Engineer: Which surface of the target does the binder cover?

Analyst: Mainly a group of strands and nearby loops on an ImmA/IrrE family metallo-endopeptidase from Bacillaceae. All structures and binding outcomes here are computed predictions, not measurements.

Engineer: The target is: MKYIHTHREEYVMSFYKKLNIQQPREIIPSDIAQALHIYIKYHDKPSNFQCVGRYKAIMLQQGLPREEERLHFFHELGHLLRHAGSQLFMPNEFTELQEWDANHFQFYAAMPWHMMRQFDFQSITIVEELSDSFQVPPSFAERKLAFVLHKAQEYQAHLNDTYDYKNTYHLKEQFITDKQAYYED

The starting minibinder is: NELKIFISSSGRSLTDEEYLEQLREMLENMKDDMKSLKDSDDEDELGKKIQVVYKEYEKLEKKIKNR

The two are predicted to dock like this:
């Protein structure tokens, strides 16, 4: 099964490749934080992050179920990797964009495609298998599965349209090339 | 040249009072983490960053008191 990946999804897969993390069991927040020199702290407030220069910390909300805490970790990690490096003060409208980007980073990082593709999507228990392997809530795994299946359907529809165009209009061959598609989320 | 402080806003602007509390927590975290770096080059670097955050804290505290 194939689909076209966004730059954000490619960023996440490259991030894991650099860390040599290739299986769900290797996605360990404390090991990732240690490799990136990020402190993990717990507090009785909503999860957040703190950064000044090379000092980076993720504060996680105390008392969350393990699967929810993992999602919070990836959300804050997204901020540290993608927003703190810009070193820009952001108004409210840009803050909403940063939250949208951090949520997409979380979505891709908690269940990365290069690891998900190893599963049998025809399995009757696929949602439970994904949830257990990636240690995310079943509803998150269900949403990610639906996203992947939808993207694969879109890619197949694109191929069919390209095939019909080539078969109908190939008499003007000078402008038909293999399309490399990139798109934003 | 200039070091910037980044703190999560949870999708909204923080009030000055909320930002002050975030800076206070950040200072406590940095001082605690500095204990694990004692007698290293990283201790001096973290100390410099603590001063950056502390100056912002004082600036904001004075702003609030002068309203």
């Amino acid at each position: 099964m194939k689909y076209i990946h966004t730059h954000r999804e490619e960023y996440v897969m490259s991030f894991y490749k650099k860390l040599n993390i290739q299986q769900p069991r290797e996605i360990i927040p404390s090991d990732i934080a240690q490799a990136l020199h990020i402190y993990i702290k717990y507090h009785d407030k909503p999860s957040n992050f703190q950064c000044v220069g090379r000092y980076k910390a993720i504060m996680l909300q105390q008392g969350l179920p393990r699967e929810e805490e993992r999602l919070h970790f990836f959300h804050e990690l997204g901020h540290l990797l993608r927003h703190a490096g810009s070193q820009l003060f952001m108004p409210n409208e840009f803050t909403e964009l940063q939250e949208w980007d951090a949520n997409h980073f979380q979505f891709y990082a908690a269940m990365p495609w290069h690891m998900m593709r190893q599963f049998d999507f025809q399995s009757i228990t696929i949602v439970e298998e994904l949830s257990d392997s990636f240690q995310v809530p079943p509803s998150f795994a269900e949403r990610k599965l639906a996203f992947v299946l939808h993207k694969a359907q879109e890619y197949q529809a694109h191929l069919n349209d390209t095939y019909d165009y080539k078969n109908t209009y190939h008499l003007k061959e000078q402008f038909i090339t293999d399309k490399q598609a990139y798109y934003e989320d | 040249n200039e070091l910037k402080i980044f703190i999560s806003s949870s999708g909204r602007s923080l009030t000055d009072e909320e930002y002050l509390e975030q800076l206070r927590e950040m200072l406590e975290n940095m001082k605690d983490d500095m204990k694990s770096l004692k007698d290293s080059d990283d201790e001096d670097e973290l100390g410099k960053k603590i001063q950056v955050v502390y100056k912002e804290y004082e600036k904001l505290e004075k702003k609030i008191k002068n309203r």

Each mutant builds on the incumbent, the best design so far. What does I5→E do in the binder's opening loop?

Analyst: I5 rests against target V52. The mutation is predicted to be strongly deleterious. No reliable pose emerges, perhaps because a charge replaces a hydrophobic contact.

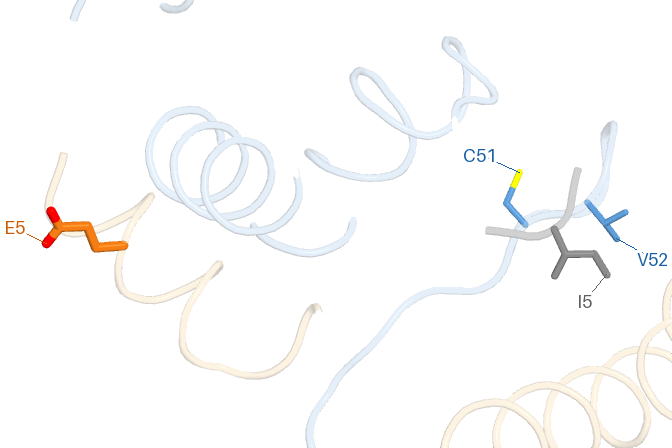
I5→E near target C51 and V52, with the old side chain gray, the new orange and target residues blue. In every panel, a dashed line is a polar contact in that particular model; a bond that most other predictions lack is treated as absent in the text.

Engineer: And L46→R, in helix 2?

Analyst: L46 lies against target Y55. The mutant scores level with the incumbent and is not kept. Arginine finds no steady partner, though new contacts elsewhere, including binder G11's backbone hydrogen bond to target E99, may compensate.

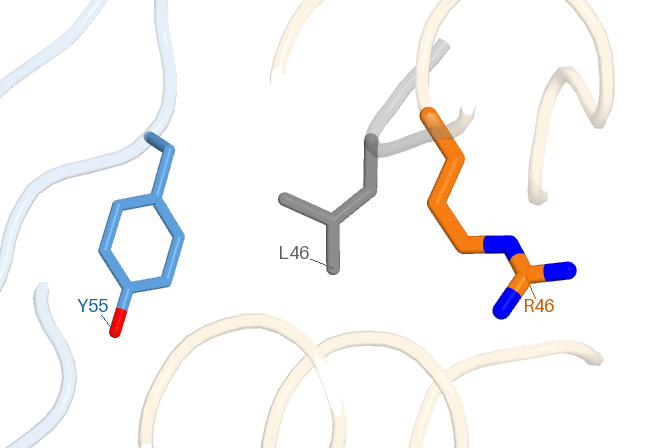
L46→R beside target Y55.

Engineer: What about N29→D, in helix 1?

Analyst: N29 touches target K41 and hydrogen-bonds to Q50. The modelled interaction gets much weaker, leaving the pose uncertain. Aspartate lacks the amide's hydrogen-bond donor, which may matter more than attraction to the lysine.

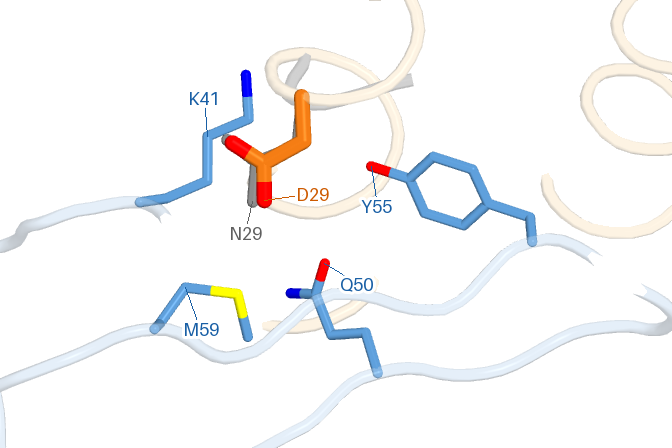
N29→D among target K41, Q50, Y55 and M59.

Engineer: How does E25→R fare, on the same helix?

Analyst: E25 hydrogen-bonds to target H43 and forms a salt bridge with K45. This mutant scores far below the incumbent. It has no dependable placement, plausibly because positive charge now faces that lysine.

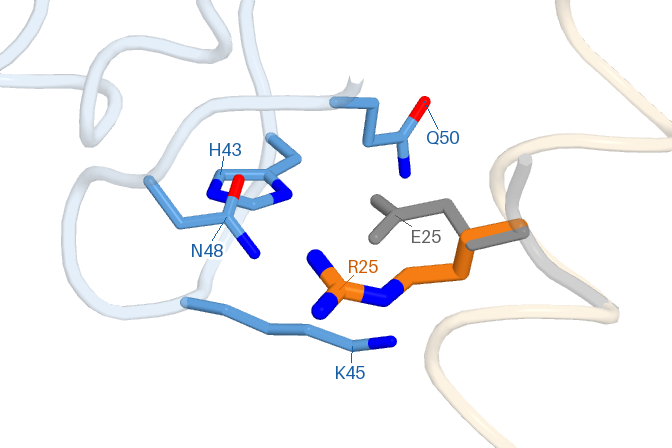
E25→R near target H43, K45, N48 and Q50.

Engineer: And E45→Y, in helix 2?

Analyst: E45 only grazes target R54. The mutation is predicted to be beneficial and is carried forward. Tyrosine lies against R54 and hydrogen-bonds to its backbone, while binder D42 gains a salt bridge to it. Engaging that arginine more fully probably explains the gain.

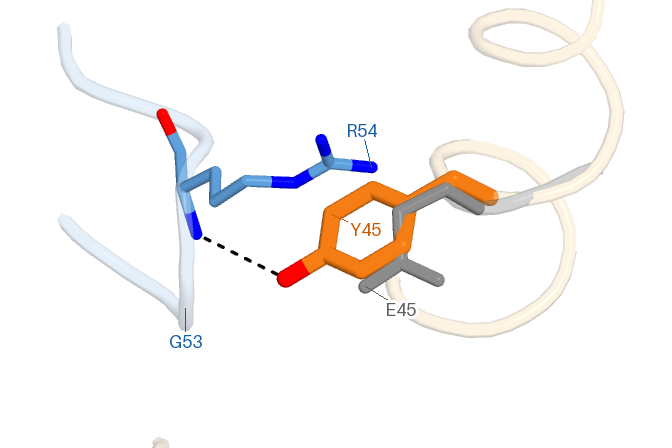
E45→Y beside target G53 and R54.

Engineer: What happens with M26→K, in helix 1?

Analyst: M26 covers target Q50, C51 and V52. The modelled interaction becomes far weaker. No trustworthy pose remains, likely because burying a charge against this strand is costly.

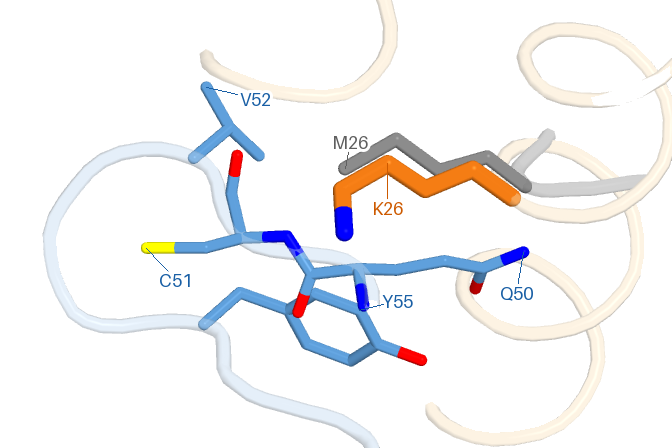
M26→K near target Q50, C51, V52 and Y55.

Engineer: And I7→L, in the opening loop?

Analyst: In the incumbent, I7 nestles against target F49, H79 and Q87. The mutant scores far below it. Leucine contacts target Q50 instead, suggesting that the loop shifts. Isoleucine's branching near the backbone may help hold an extended shape.

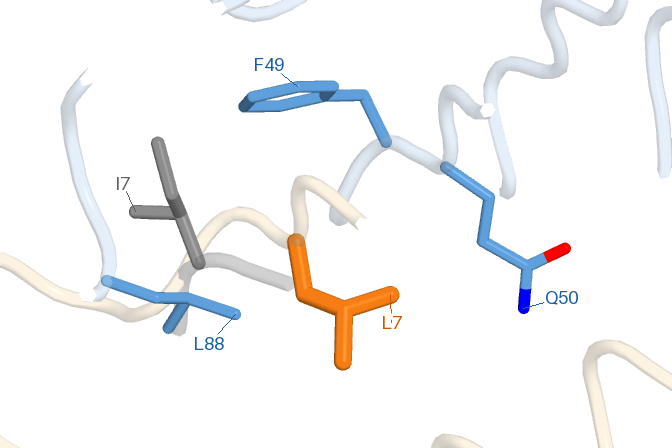
I7→L near target F49, Q50 and L88.

Engineer: What does I5→E do on this incumbent?

Analyst: Here I5 touches target Q87. The mutation is predicted to be deleterious. Glutamate hydrogen-bonds to the backbone of target G53, but binder V53 loses contact with target V52. Both backgrounds suggest that position 5 prefers a hydrophobic side chain.

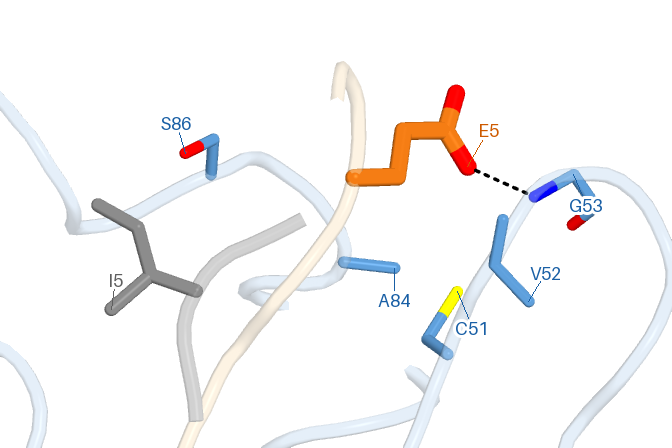
I5→E near target C51, V52, G53, A84 and S86.

Engineer: And its neighbour, F6→Y?

Analyst: F6 currently leans on target Q50. The modelled interaction gets stronger, making this mutant the incumbent. Y6 contacts target F49, C51 and G85, pairs backbones with C51 as the starting F6 does, and hydrogen-bonds to G85's backbone. The added hydroxyl may help settle the loop along the strand.

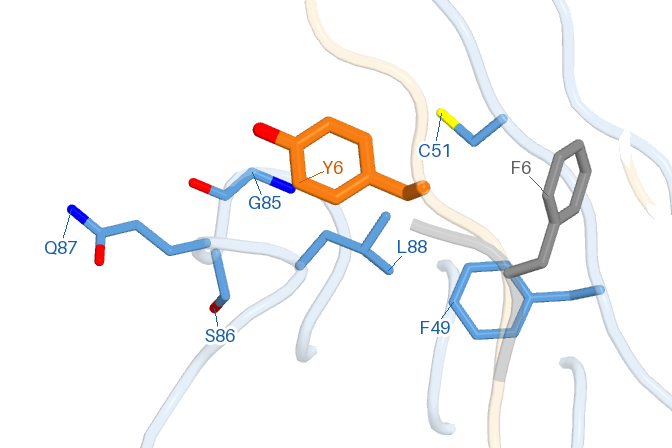
F6→Y near target F49, C51, G85 and Q87.

Engineer: What about S8→G, in that loop?

Analyst: S8 touches target F49 and pairs with its backbone. The mutant scores above the incumbent and replaces it. Glycine keeps the pairing and adds a backbone hydrogen bond to target N48, although binder Y6 loses target F49 and binder N29 loses target M59. Glycine's flexibility may permit a better backbone fit.

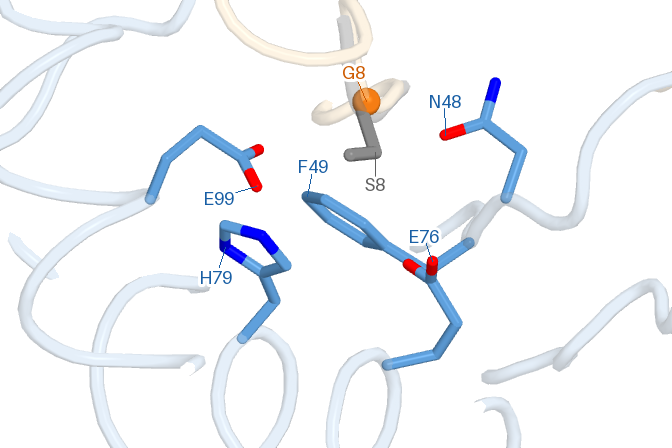
S8→G near target N48, F49, H79 and E99.

Engineer: And S10→H, further along?

Analyst: S10 just brushes target E99. The mutation is predicted to be neutral, so the incumbent stands. Histidine touches target N48 and hydrogen-bonds to S47's backbone, perhaps only replacing interactions with water.

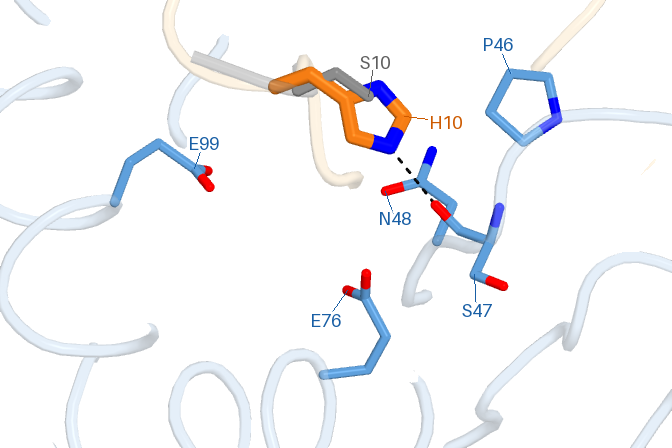
S10→H near target S47, N48 and E99.

Engineer: How about V52→F, in the binder's helix 2?

Analyst: That valine scarcely reaches the target's own V52. The modelled interaction is essentially unchanged, and valine stays. Phenylalanine makes fuller contact, but the contacts do not explain why that brings no gain.

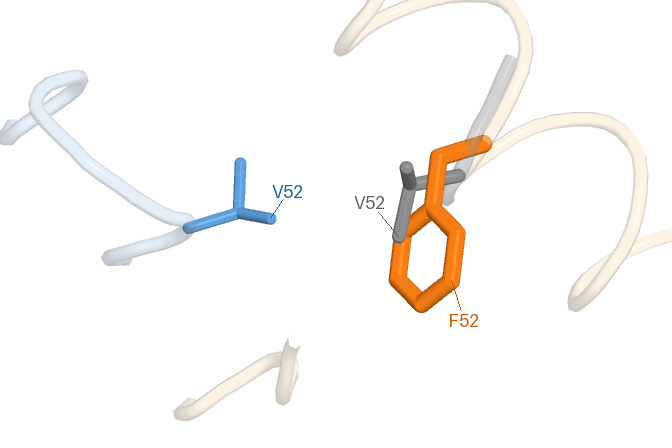
Binder V52→F beside target V52.

Engineer: And Y45→W?

Analyst: Y45 lies against target R54 and hydrogen-bonds to its backbone. The mutant scores below the incumbent. Tryptophan contacts target R54 and Y55 but lacks that bond, so tyrosine's hydroxyl seems more valuable than a bigger ring.

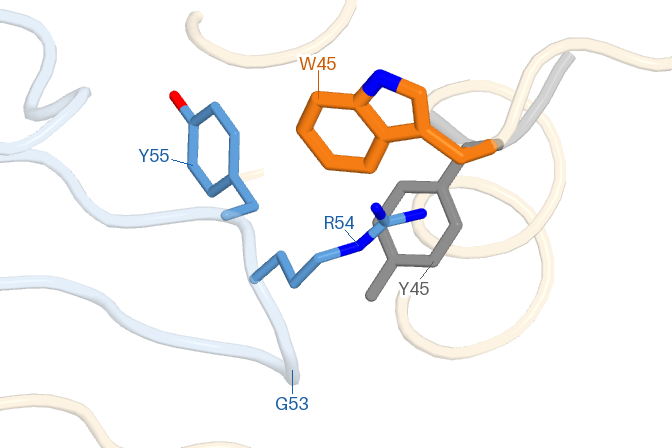
Y45→W beside target G53, R54 and Y55.

Engineer: What does E25→H do?

Analyst: E25 still engages target H43 and K45. This mutation is predicted to be neutral and is not adopted. Histidine touches target M59 instead, and binder M26 gains target Y55, while binder Q22 loses its bond to target N48. The salt bridge thus looks replaceable; unlike arginine, histidine is mostly uncharged and may escape repulsion.

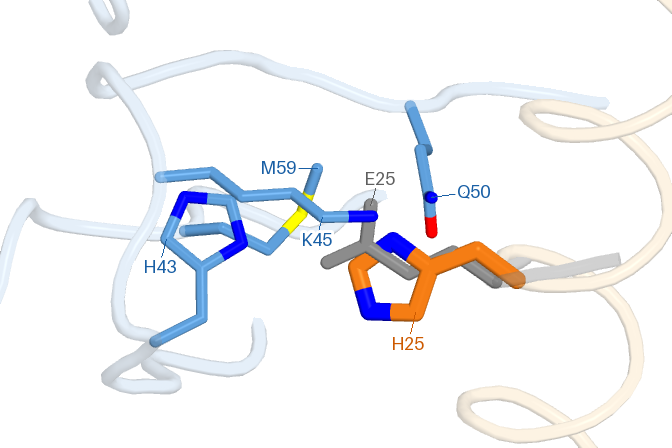
E25→H near target H43, K45, Q50 and M59.

Engineer: And D32→Y, in helix 1?

Analyst: D32 forms a salt bridge with target K41. The mutant scores about even with the incumbent, which remains. Tyrosine hardly reaches the lysine, but binder D33 also pairs with it, possibly making the lost bridge redundant.

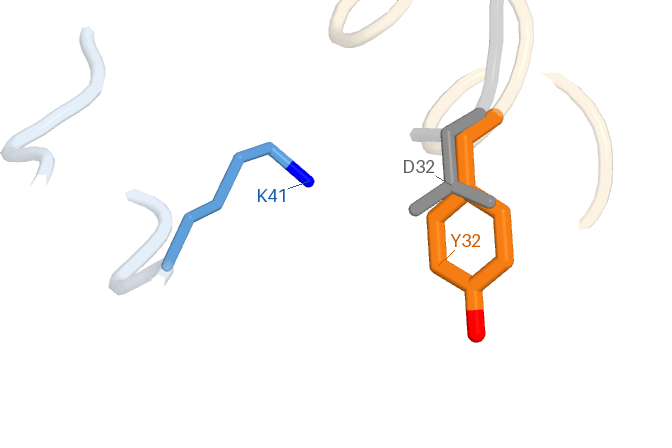
D32→Y beside target K41.

Engineer: Which design is best overall?

Analyst: The one combining E45→Y, F6→Y and S8→G. It scores far above the start, with a confidently predicted interface.

Its sequence is: NELKIYIGSSGRSLTDEEYLEQLREMLENMKDDMKSLKDSDDEDYLGKKIQVVYKEYEKLEKKIKNR

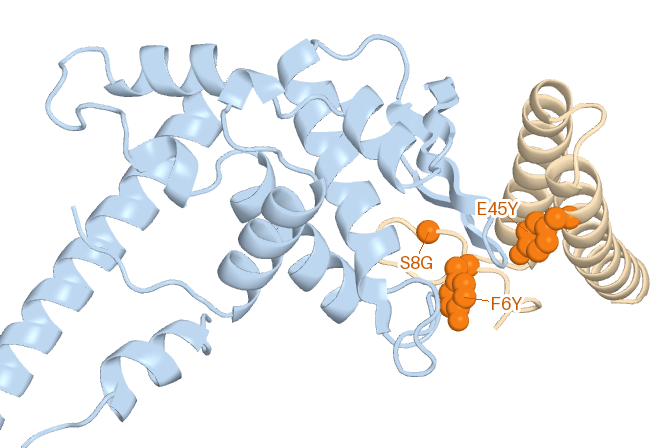
The final complex, with the target pale blue, the binder pale orange and side chains differing from the start as orange spheres.

Engineer: What does this target want from a binder?

Analyst: The predictions favor a loop that pairs backbones with target F49 and C51, carrying hydrophobic I5, branched I7, tyrosine at 6 and glycine at 8. On helix 1, they favor nonpolar M26 over target Q50 to V52 and the N29 amide beside Q50. Binder M30 and D33 also contact target Y55, though neither is tested. On helix 2, tyrosine at 45 suits target R54 better than glutamate or tryptophan.

They disfavor glutamate at binder position 5, leucine at 7, arginine at 25, lysine at 26 and aspartate at 29. Positions 10, 32, 46 and 52 each tolerate the substitution tried, without predicted gain.